# Side-chain replacements in a nanobody against a beta-galactosidase C-terminal domain-containing protein

The target is a beta-galactosidase C-terminal domain-containing protein from Bacilli.

Target sequence: MIQIRQQEQAFSPYAEQEIVDFGEKVFALKRVNKQTNDTVYFAVNVDINAVTVNLDIHGTNLLTNKKVENTVTLAPYEFIWAKI

Starting nanobody, numbered sequentially along the chain: QVQLVESGGGLVRPGGSLRLSCAASGSTFNIVLTGWYRQAPGKQRELVARIADLGETRYADSVKGRFTISRDNAKNAVYLQMNSLKPEDTAVYYCNALKEGIRPPHYWGQGTQVTVSS

Computed backbone of the complex, before any changes:
């Protein structure tokens, strides 16, 4: 019965969300859980060409558990979750 | 799991209109973006229009002013109203949904054919 347990941080009723503008080729959301102060960025390249995004953040990639600093290059349809 | 089913494609004369529908079923509560892509024979798939759960819409330059994306939350459906159709709009149109907080985040429909020909 392990569903999407990570949802607690991203889908908490206390989480705020906002669209972050990284241009036409990227869809991005920022979520802040006010109870824990956890902040997560979700960014997706919605274009057929690779795109480099200047996130201007320092955090951890939730898929790889590795550091995320400043810029990331996303292949077509590639996404990143980053926690700060 | 999300399933997406497109409908509304067909053959239409240049200048005509079609309305595409994308019905979503399954666990849809965390869909944050729905969009329409198209792929003509021999060409790469391209984004046509997208609508965020928060309401923001965006369009490819080639369809601005002719196509309108909209959402009906009660029906779990997203629509693409296509007006002033041109032969260049001929393609298979695919619905795509992004779920946040799950891997993989992308879900694709099987596509619906749109043919604009005299």
């Amino acid at each position: 019965m392990i569903q999407i347990r990570q949802q607690e941080q991203a889908f908490s009723p206390y989480a705020e969300q906002e669209i972050v503008d990284f241009g036409e080729k990227v869809f991005a959301l920022k979520r802040v859980n006010k109870q824990t102060n956890d902040t997560v960025y979700f960014a997706v390249n919605v274009d057929i060409n690779a795109v480099t995004v200047n996130l201007d953040i320092h955090g951890t990639n939730l898929l790889t558990n590795k550091k995320v600093e400043n810029t990331v290059t996303l292949a077509p349809y590639e996404f990143i979750w980053a926690k700060i | 799991q999300v399933q997406l089913v497109e409908s509304g494609g067909g053959l239409v004369r240049p200048g005509g209109s079609l309305r595409l529908s994308c019905a979503a079923s399954g666990s849809t509560f965390n869909i944050v973006l729905t969009g329409w892509y198209r792929q003509a024979p021999g060409k790469q798939r391209e984004l046509v229009a997208r609508i965020a759960d928060l309401g923001e819409t965006r369009y490819a330059d080639s369809v601005k002013g002719r196509f309108t994306i909209s959402r009906d939350n009660a029906k779990n459906a997203v629509y693409l109203q296509m007006n002033s159709l041109k032969p260049e709009d001929t393609a298979v149109y695919y619905c795509n949904a992004l779920k946040e907080g799950i891997r993989p985040p992308h879900y694709w429909g099987q596509g619906t054919q749109v043919t604009v020909s005299s």

All structures and outcomes described here are computed predictions, and none rests on a measured affinity.

## Trial 1: E56R

Binder Glu56, in CDR2, rests against target Ile19. Introduced into the starting design, E56R produces a large loss in predicted binding. The variant cannot be placed on the target with confidence, so the cause is uncertain, although the longer arginine may fit poorly beside Ile19. The starting design remains the baseline.

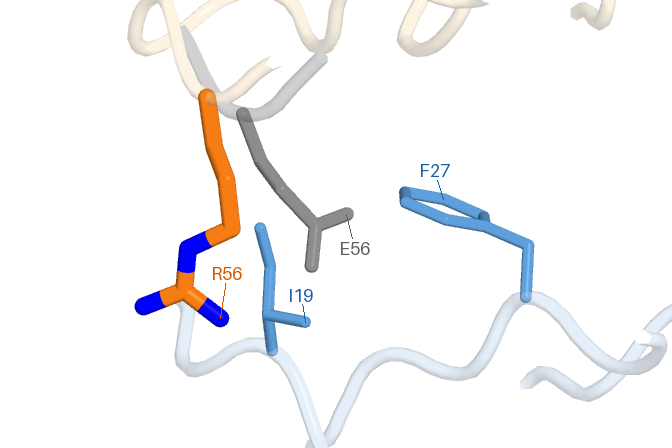
E56R near target Ile19 and Phe27, with the old side chain gray, the new one orange and target residues blue. Each close-up shows one of several predicted models, with close polar atoms joined by dashes; only those that persist from model to model count as bonds in the text.

## Trial 2: L33R/E100L

Binder Leu33 (CDR1) touches target Phe27, while binder Glu100 (CDR3) lies against target Phe42 and forms a salt bridge with Arg31. With L33R/E100L in place, predicted binding falls, and the pair is dropped. No reliable binding mode emerges. A charge forced against Phe27 or the missing salt bridge could be responsible; this trial cannot separate them.

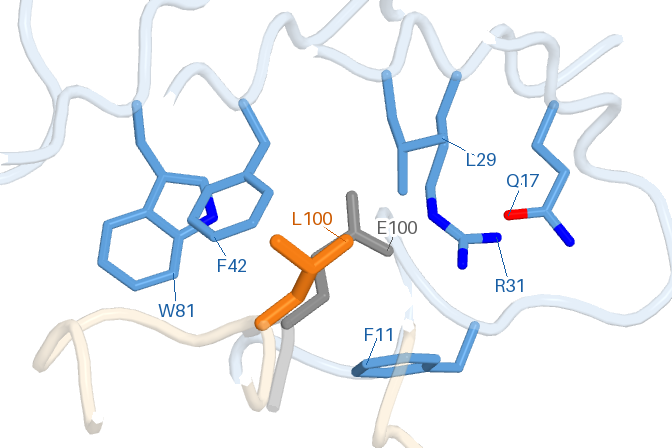
E100L superimposed on the earlier pose, near target Leu29, Arg31, Phe42 and Trp81.

## Trial 3: R58P

Binder Arg58 (CDR2) forms salt bridges with target Asp21 and Glu24 and a hydrogen bond to the Gly23 backbone. If R58P is engineered into this binder, the target is expected to find it a far looser partner. The modelled complex has no dependable arrangement. Proline offers neither a charge nor a hydrogen-bond donor, and it may also distort the backbone. Arg58 stays.

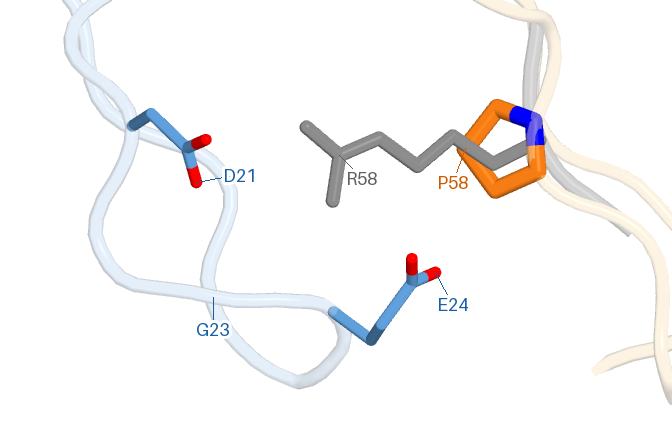
R58P superimposed on the earlier pose, beside target Asp21, Gly23 and Glu24.

## Trial 4: F29D

Binder Phe29 (CDR1) has no consistent contact with the target. As far as predicted binding goes, F29D is beneficial, and it enters the baseline. Asp29 makes no consistent contact either, so direct interactions do not explain the gain. An effect on the shape of CDR1 is one possibility.

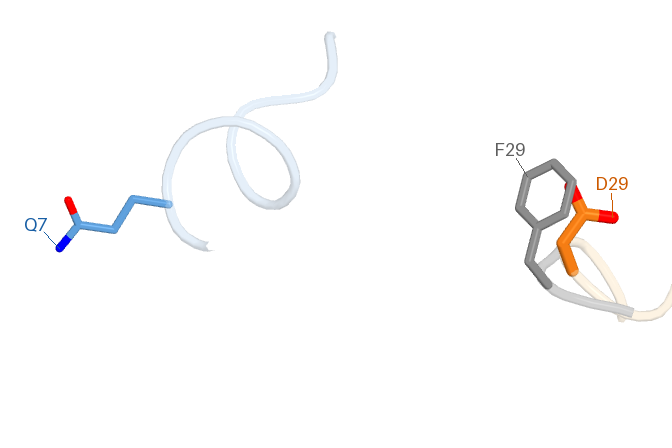
F29D, shown with target Gln7.

## Trial 5: A52W

Binder Ala52 (CDR2) sits against target Phe27. Introduced into the baseline, A52W produces a loss in computed binding and is not kept. Tryptophan reaches target Gln17, Glu18, Ile19 and Leu29 as well as Phe27, but binder Val32 loses target Phe27 and binder Leu54 loses target Ile19. The bulky ring probably makes its contacts at its neighbors' expense.

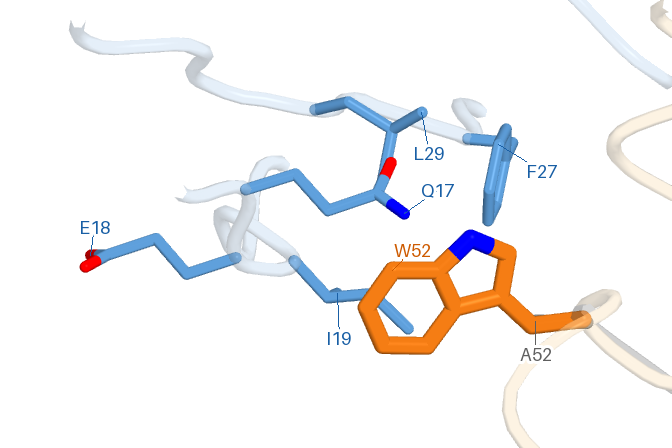
A52W among target Gln17, Glu18, Ile19, Phe27 and Leu29.

## Trial 6: E100L

Binder Glu100, which meets target Arg31 and Phe42, is now replaced alone. With E100L in place, predicted binding rises, and the replacement is carried forward. Leucine gives up the salt bridge but still touches both residues and adds target Leu29 and Trp81. Elsewhere, binder Arg50 gains hydrogen bonds to the target backbone at Gly23 and Glu24, while a few packing contacts lapse.

The largely hydrophobic patch around binder position 100 appears to suit leucine better than a carboxylate. This points to L33R as the liability in trial 2, although that variant also lacks F29D.

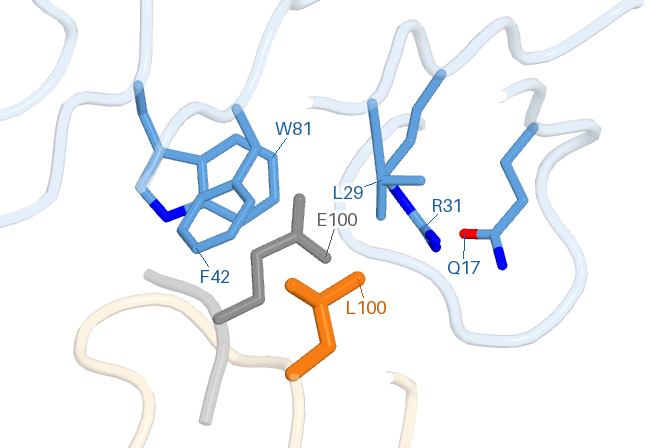
E100L among target Leu29, Arg31, Phe42 and Trp81.

## Trial 7: N30Q/L98F

Binder Asn30 (CDR1) has no persistent partner, and binder Leu98 (CDR3) now lies against target Phe42. If N30Q/L98F is engineered in, the nanobody is predicted to become a far looser partner. Gln30 only grazes the target, Phe98 shifts to target Val44, and binder Arg50 loses hydrogen bonds to target Gly23 and Val26. The larger ring may displace the binder, but neither replacement is isolated here. Both are discarded.

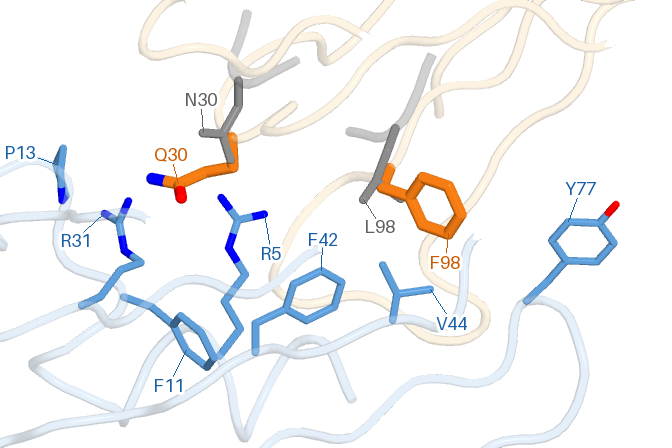
N30Q/L98F with target residues including Phe11, Arg31, Phe42 and Val44.

## Trial 8: L33M

Binder Leu33 contacts the ring of target Phe27. For modelled binding, L33M is detrimental, and the baseline stands. Methionine keeps that contact, but binder Arg50 loses its bonds to target Gly23 and Val26, and binder Glu56 leaves target Ile19. Despite some new packing elsewhere, a flexible, unbranched chain may seat the binder less well than leucine does.

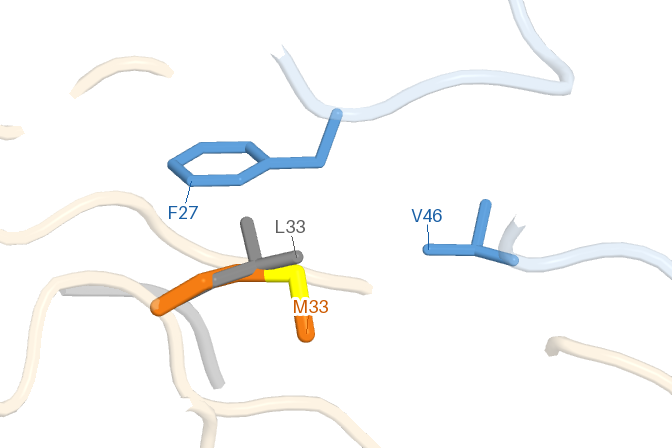
L33M beside target Phe27 and Val46.

## Trial 9: R58K/H106F

In the baseline, binder Arg58 pairs with target Asp21 and bonds to the Gly23 backbone, while binder His106 (CDR3) touches target Tyr77. Introduced together, R58K/H106F produce a gain in predicted binding, and both join the baseline.

Lys58 preserves the salt bridge and lies against target Gly23 and Glu24. Phe106 covers target Val44 as well as Tyr77, and binder Arg50 settles against target Glu24 and Phe27. Better nonpolar packing with the charge retained plausibly outweighs a new close approach between two acids, binder Glu56 and target Asp21. The credit cannot be divided between the replacements.

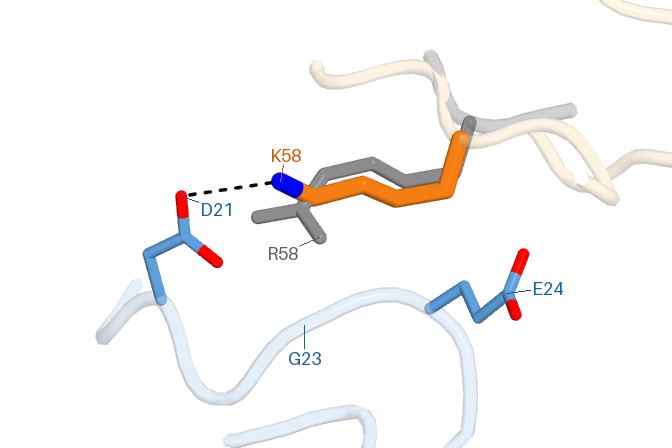
R58K beside target Asp21, Gly23 and Glu24.

## Trial 10: V32I/L33M

Binder Val32 and Leu33, both in CDR1, share target Phe27. With V32I/L33M in place, computed binding falls sharply, so neither is retained. Both new side chains still reach Phe27, and Met33 adds target Val46, but binder Leu100 loses target Leu29 and binder Arg50 no longer packs against target Glu24. The fit around Phe27 may depend on shape as well as hydrophobicity, though the share due to V32I is unknown.

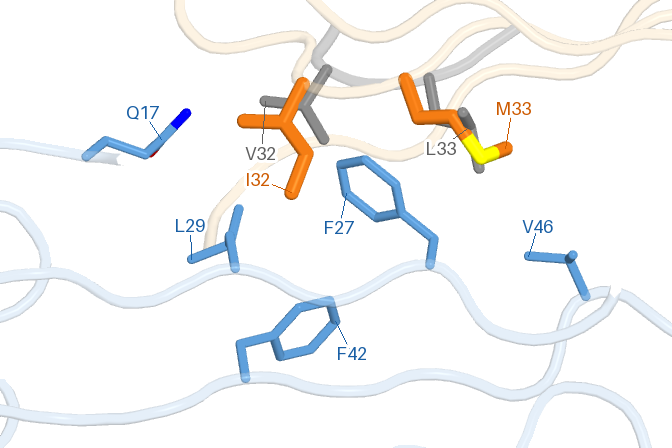
V32I/L33M near target Phe27, Leu29 and Val46.

## Trial 11: L54I

Binder Leu54 (CDR2) spans Gln17, Glu18 and Ile19 on a target strand. If L54I is built into the binder, the target is expected to hold it much more loosely. Isoleucine touches only Ile19, and the backbone hydrogen bond from binder Gly101 to target Trp81 disappears. Branching closer to the backbone probably limits its reach along the strand. Leu54 is kept.

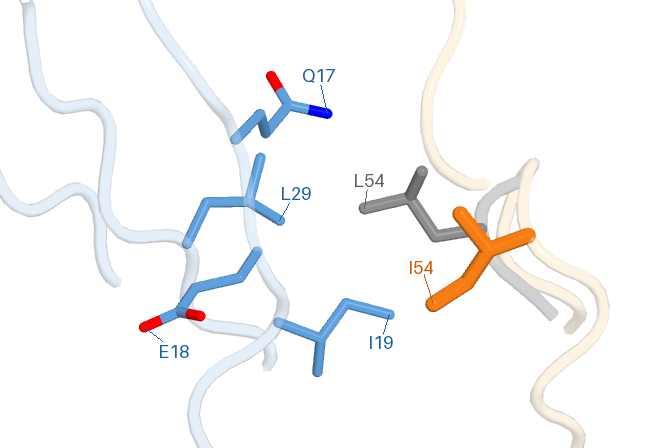
L54I beside target Gln17, Glu18 and Ile19.

## Trial 12: L33M

Binder Leu33, still against target Phe27, is replaced in a baseline that now includes R58K/H106F. As far as predicted binding goes, L33M is strongly detrimental and is set aside. Methionine adds target Val46 and some contacts form elsewhere, but binder Gly101 and Ile102 lose target Trp81 and Phe11, respectively. A small change in CDR1 thus seems able to unsettle CDR3, and L33M alone could account for the outcome of trial 10.

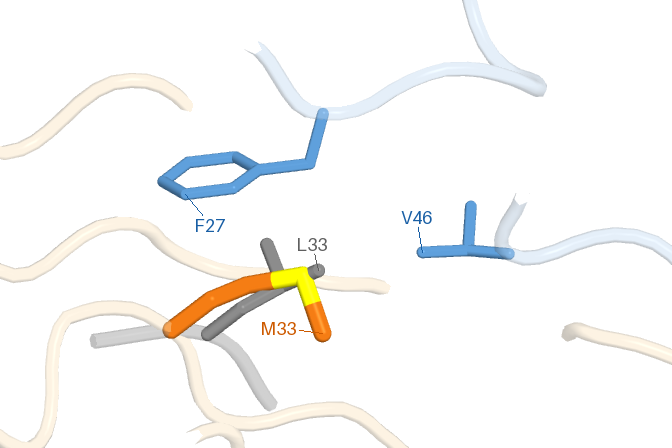
L33M with target Phe27 and Val46.

## Trial 13: P105R

Binder Pro105 (CDR3) has no lasting target contact in this baseline. Introducing P105R produces essentially no net change in predicted binding. Arginine also finds no partner, which may explain the tolerance, although binder residues 100, 102 and 103 each lose a contact. The baseline keeps proline.

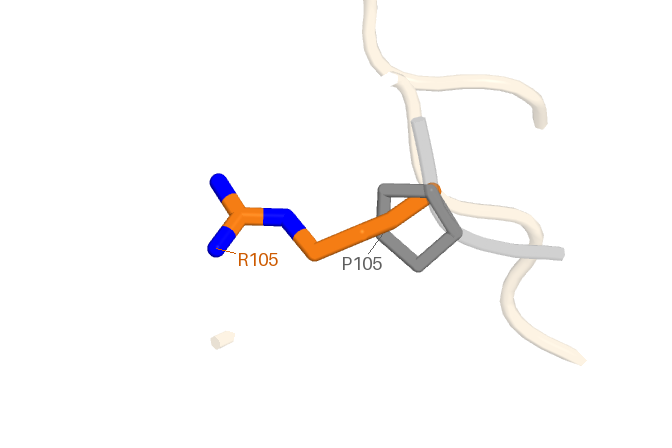
P105R, with no target residue near enough to be drawn.

## Trial 14: L33R/K58R

Binder Leu33 meets target Phe27, and binder Lys58 engages target Asp21, Gly23 and Glu24. With L33R/K58R in place, predicted binding drops steeply, and the pair is rejected. No trustworthy placement is obtained. Because earlier baselines accommodate Arg58, the likelier cause is the charge of Arg33 at a hydrophobic contact.

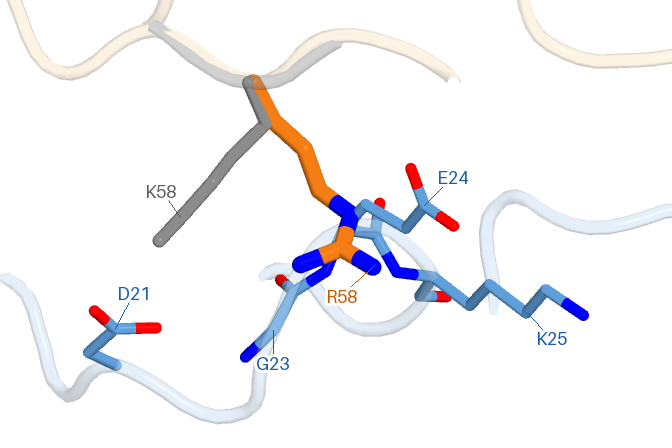
K58R superimposed on the earlier pose, near target Asp21, Gly23, Glu24 and Lys25.

## Trial 15: L98F

Binder Leu98 rests on target Phe42. If L98F alone is engineered in, the target is predicted to find the binder a far looser partner. As in trial 7, the ring contacts target Val44 instead, and here binder Arg50 and Lys58 lose packing against target Glu24 and Gly23, respectively. The site appears to suit the smaller aliphatic side chain, and Leu98 remains.

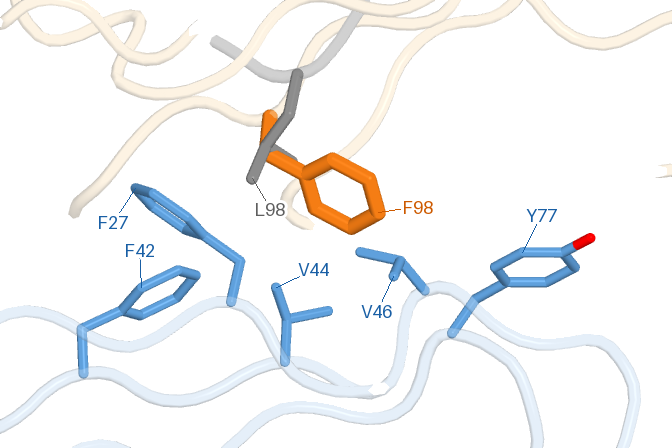
L98F among target Phe27, Phe42, Val44, Val46 and Tyr77.

## Trial 16: K58L/I102M

Binder Lys58 forms the salt bridge to target Asp21, while binder Ile102 (CDR3) touches target Phe11 and bonds through its backbone to Trp81. For computed binding, K58L/I102M is highly detrimental and is not adopted. Leu58 retains only target Glu24, Met102 merely brushes target Gln3, and binder Tyr37 loses its hydrogen bond to the target Val46 backbone. Loss of the charge pair and of the Phe11 contact may both contribute.

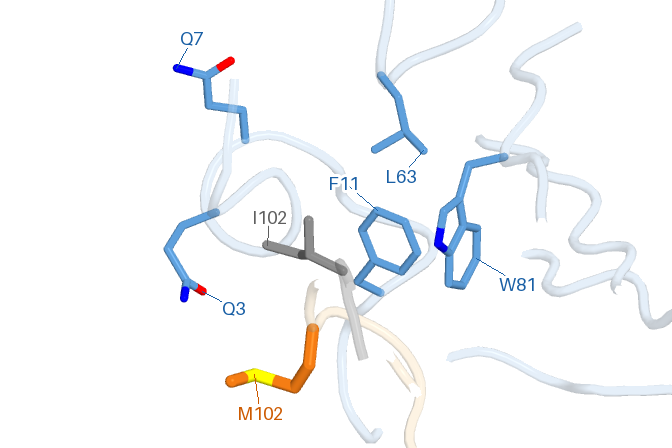
I102M with target residues including Gln3, Phe11 and Trp81.

## Trial 17: R103N

Binder Arg103 (CDR3) lies across target Leu63 and Phe79. Introduced into the baseline, R103N produces a large loss in modelled binding. Asparagine reaches only Phe79, and several CDR2 contacts lapse. Arginine probably serves here through its long chain, which can cover nonpolar surface that a short amide cannot. Arg103 stays.

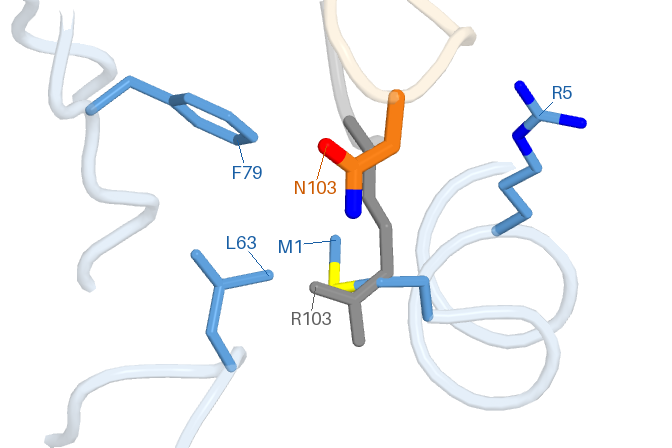
R103N with target Met1, Arg5, Leu63 and Phe79.

## Trial 18: V32A/E56M

Binder Val32 touches target Phe27, and binder Glu56 rests on target Ile19, close to the like charge of Asp21. With V32A/E56M in place, predicted binding falls greatly, leaving the baseline unchanged. The variant has no well-defined position on the target. Any relief of repulsion may be outweighed by poorer packing at Phe27 or Ile19, but the two replacements cannot be judged separately.

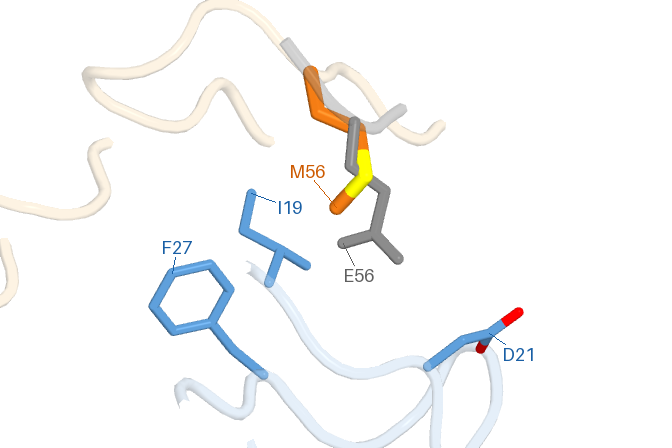
E56M superimposed on the earlier pose, near target Ile19, Asp21 and Phe27.

## Final design: F29D/R58K/E100L/H106F

The best design is the baseline established in trial 9. Its predicted binding is far better than that of the starting nanobody, and its interface is modelled with moderate confidence.

Final sequence: QVQLVESGGGLVRPGGSLRLSCAASGSTDNIVLTGWYRQAPGKQRELVARIADLGETKYADSVKGRFTISRDNAKNAVYLQMNSLKPEDTAVYYCNALKLGIRPPFYWGQGTQVTVSS

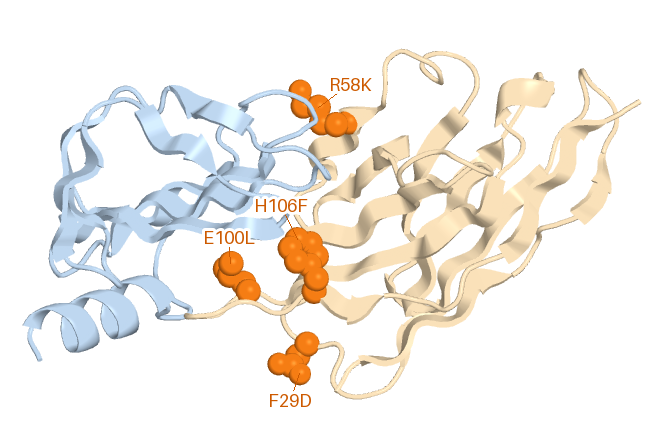
The final complex, with the target pale blue, the binder pale orange and the F29D/R58K/E100L/H106F side chains as orange spheres.

## What the predictions favor

The predictions favor closely fitted nonpolar side chains over the target's strands. Binder Val32, Leu33 and a small Ala52 surround target Phe27, and binder Leu54 spans target Gln17 to Ile19. In CDR3, Leu98 and Leu100 share target Phe42, with leucine preferred at 100 even at the cost of a salt bridge. Binder Ile102 meets target Phe11, and the long binder Arg103 covers target Leu63 and Phe79. Binder Phe106, Tyr37 and Trp108 gather around target Tyr77.

At the target's acidic loop, Asp21 to Glu24, the favored designs supply positive charge through binder Arg50 and a lysine or arginine at 58. Aspartate is preferred to phenylalanine at binder position 29 for reasons the contacts do not reveal, and position 105 tolerates arginine.

The models disfavor added bulk at binder positions 52 and 98, methionine and probably arginine at 33, isoleucine at 54, arginine at 56, asparagine at 103, and proline or, less certainly, leucine at 58. Even conservative replacements that add local contacts can lower predicted binding, apparently by disturbing contacts elsewhere in the interface.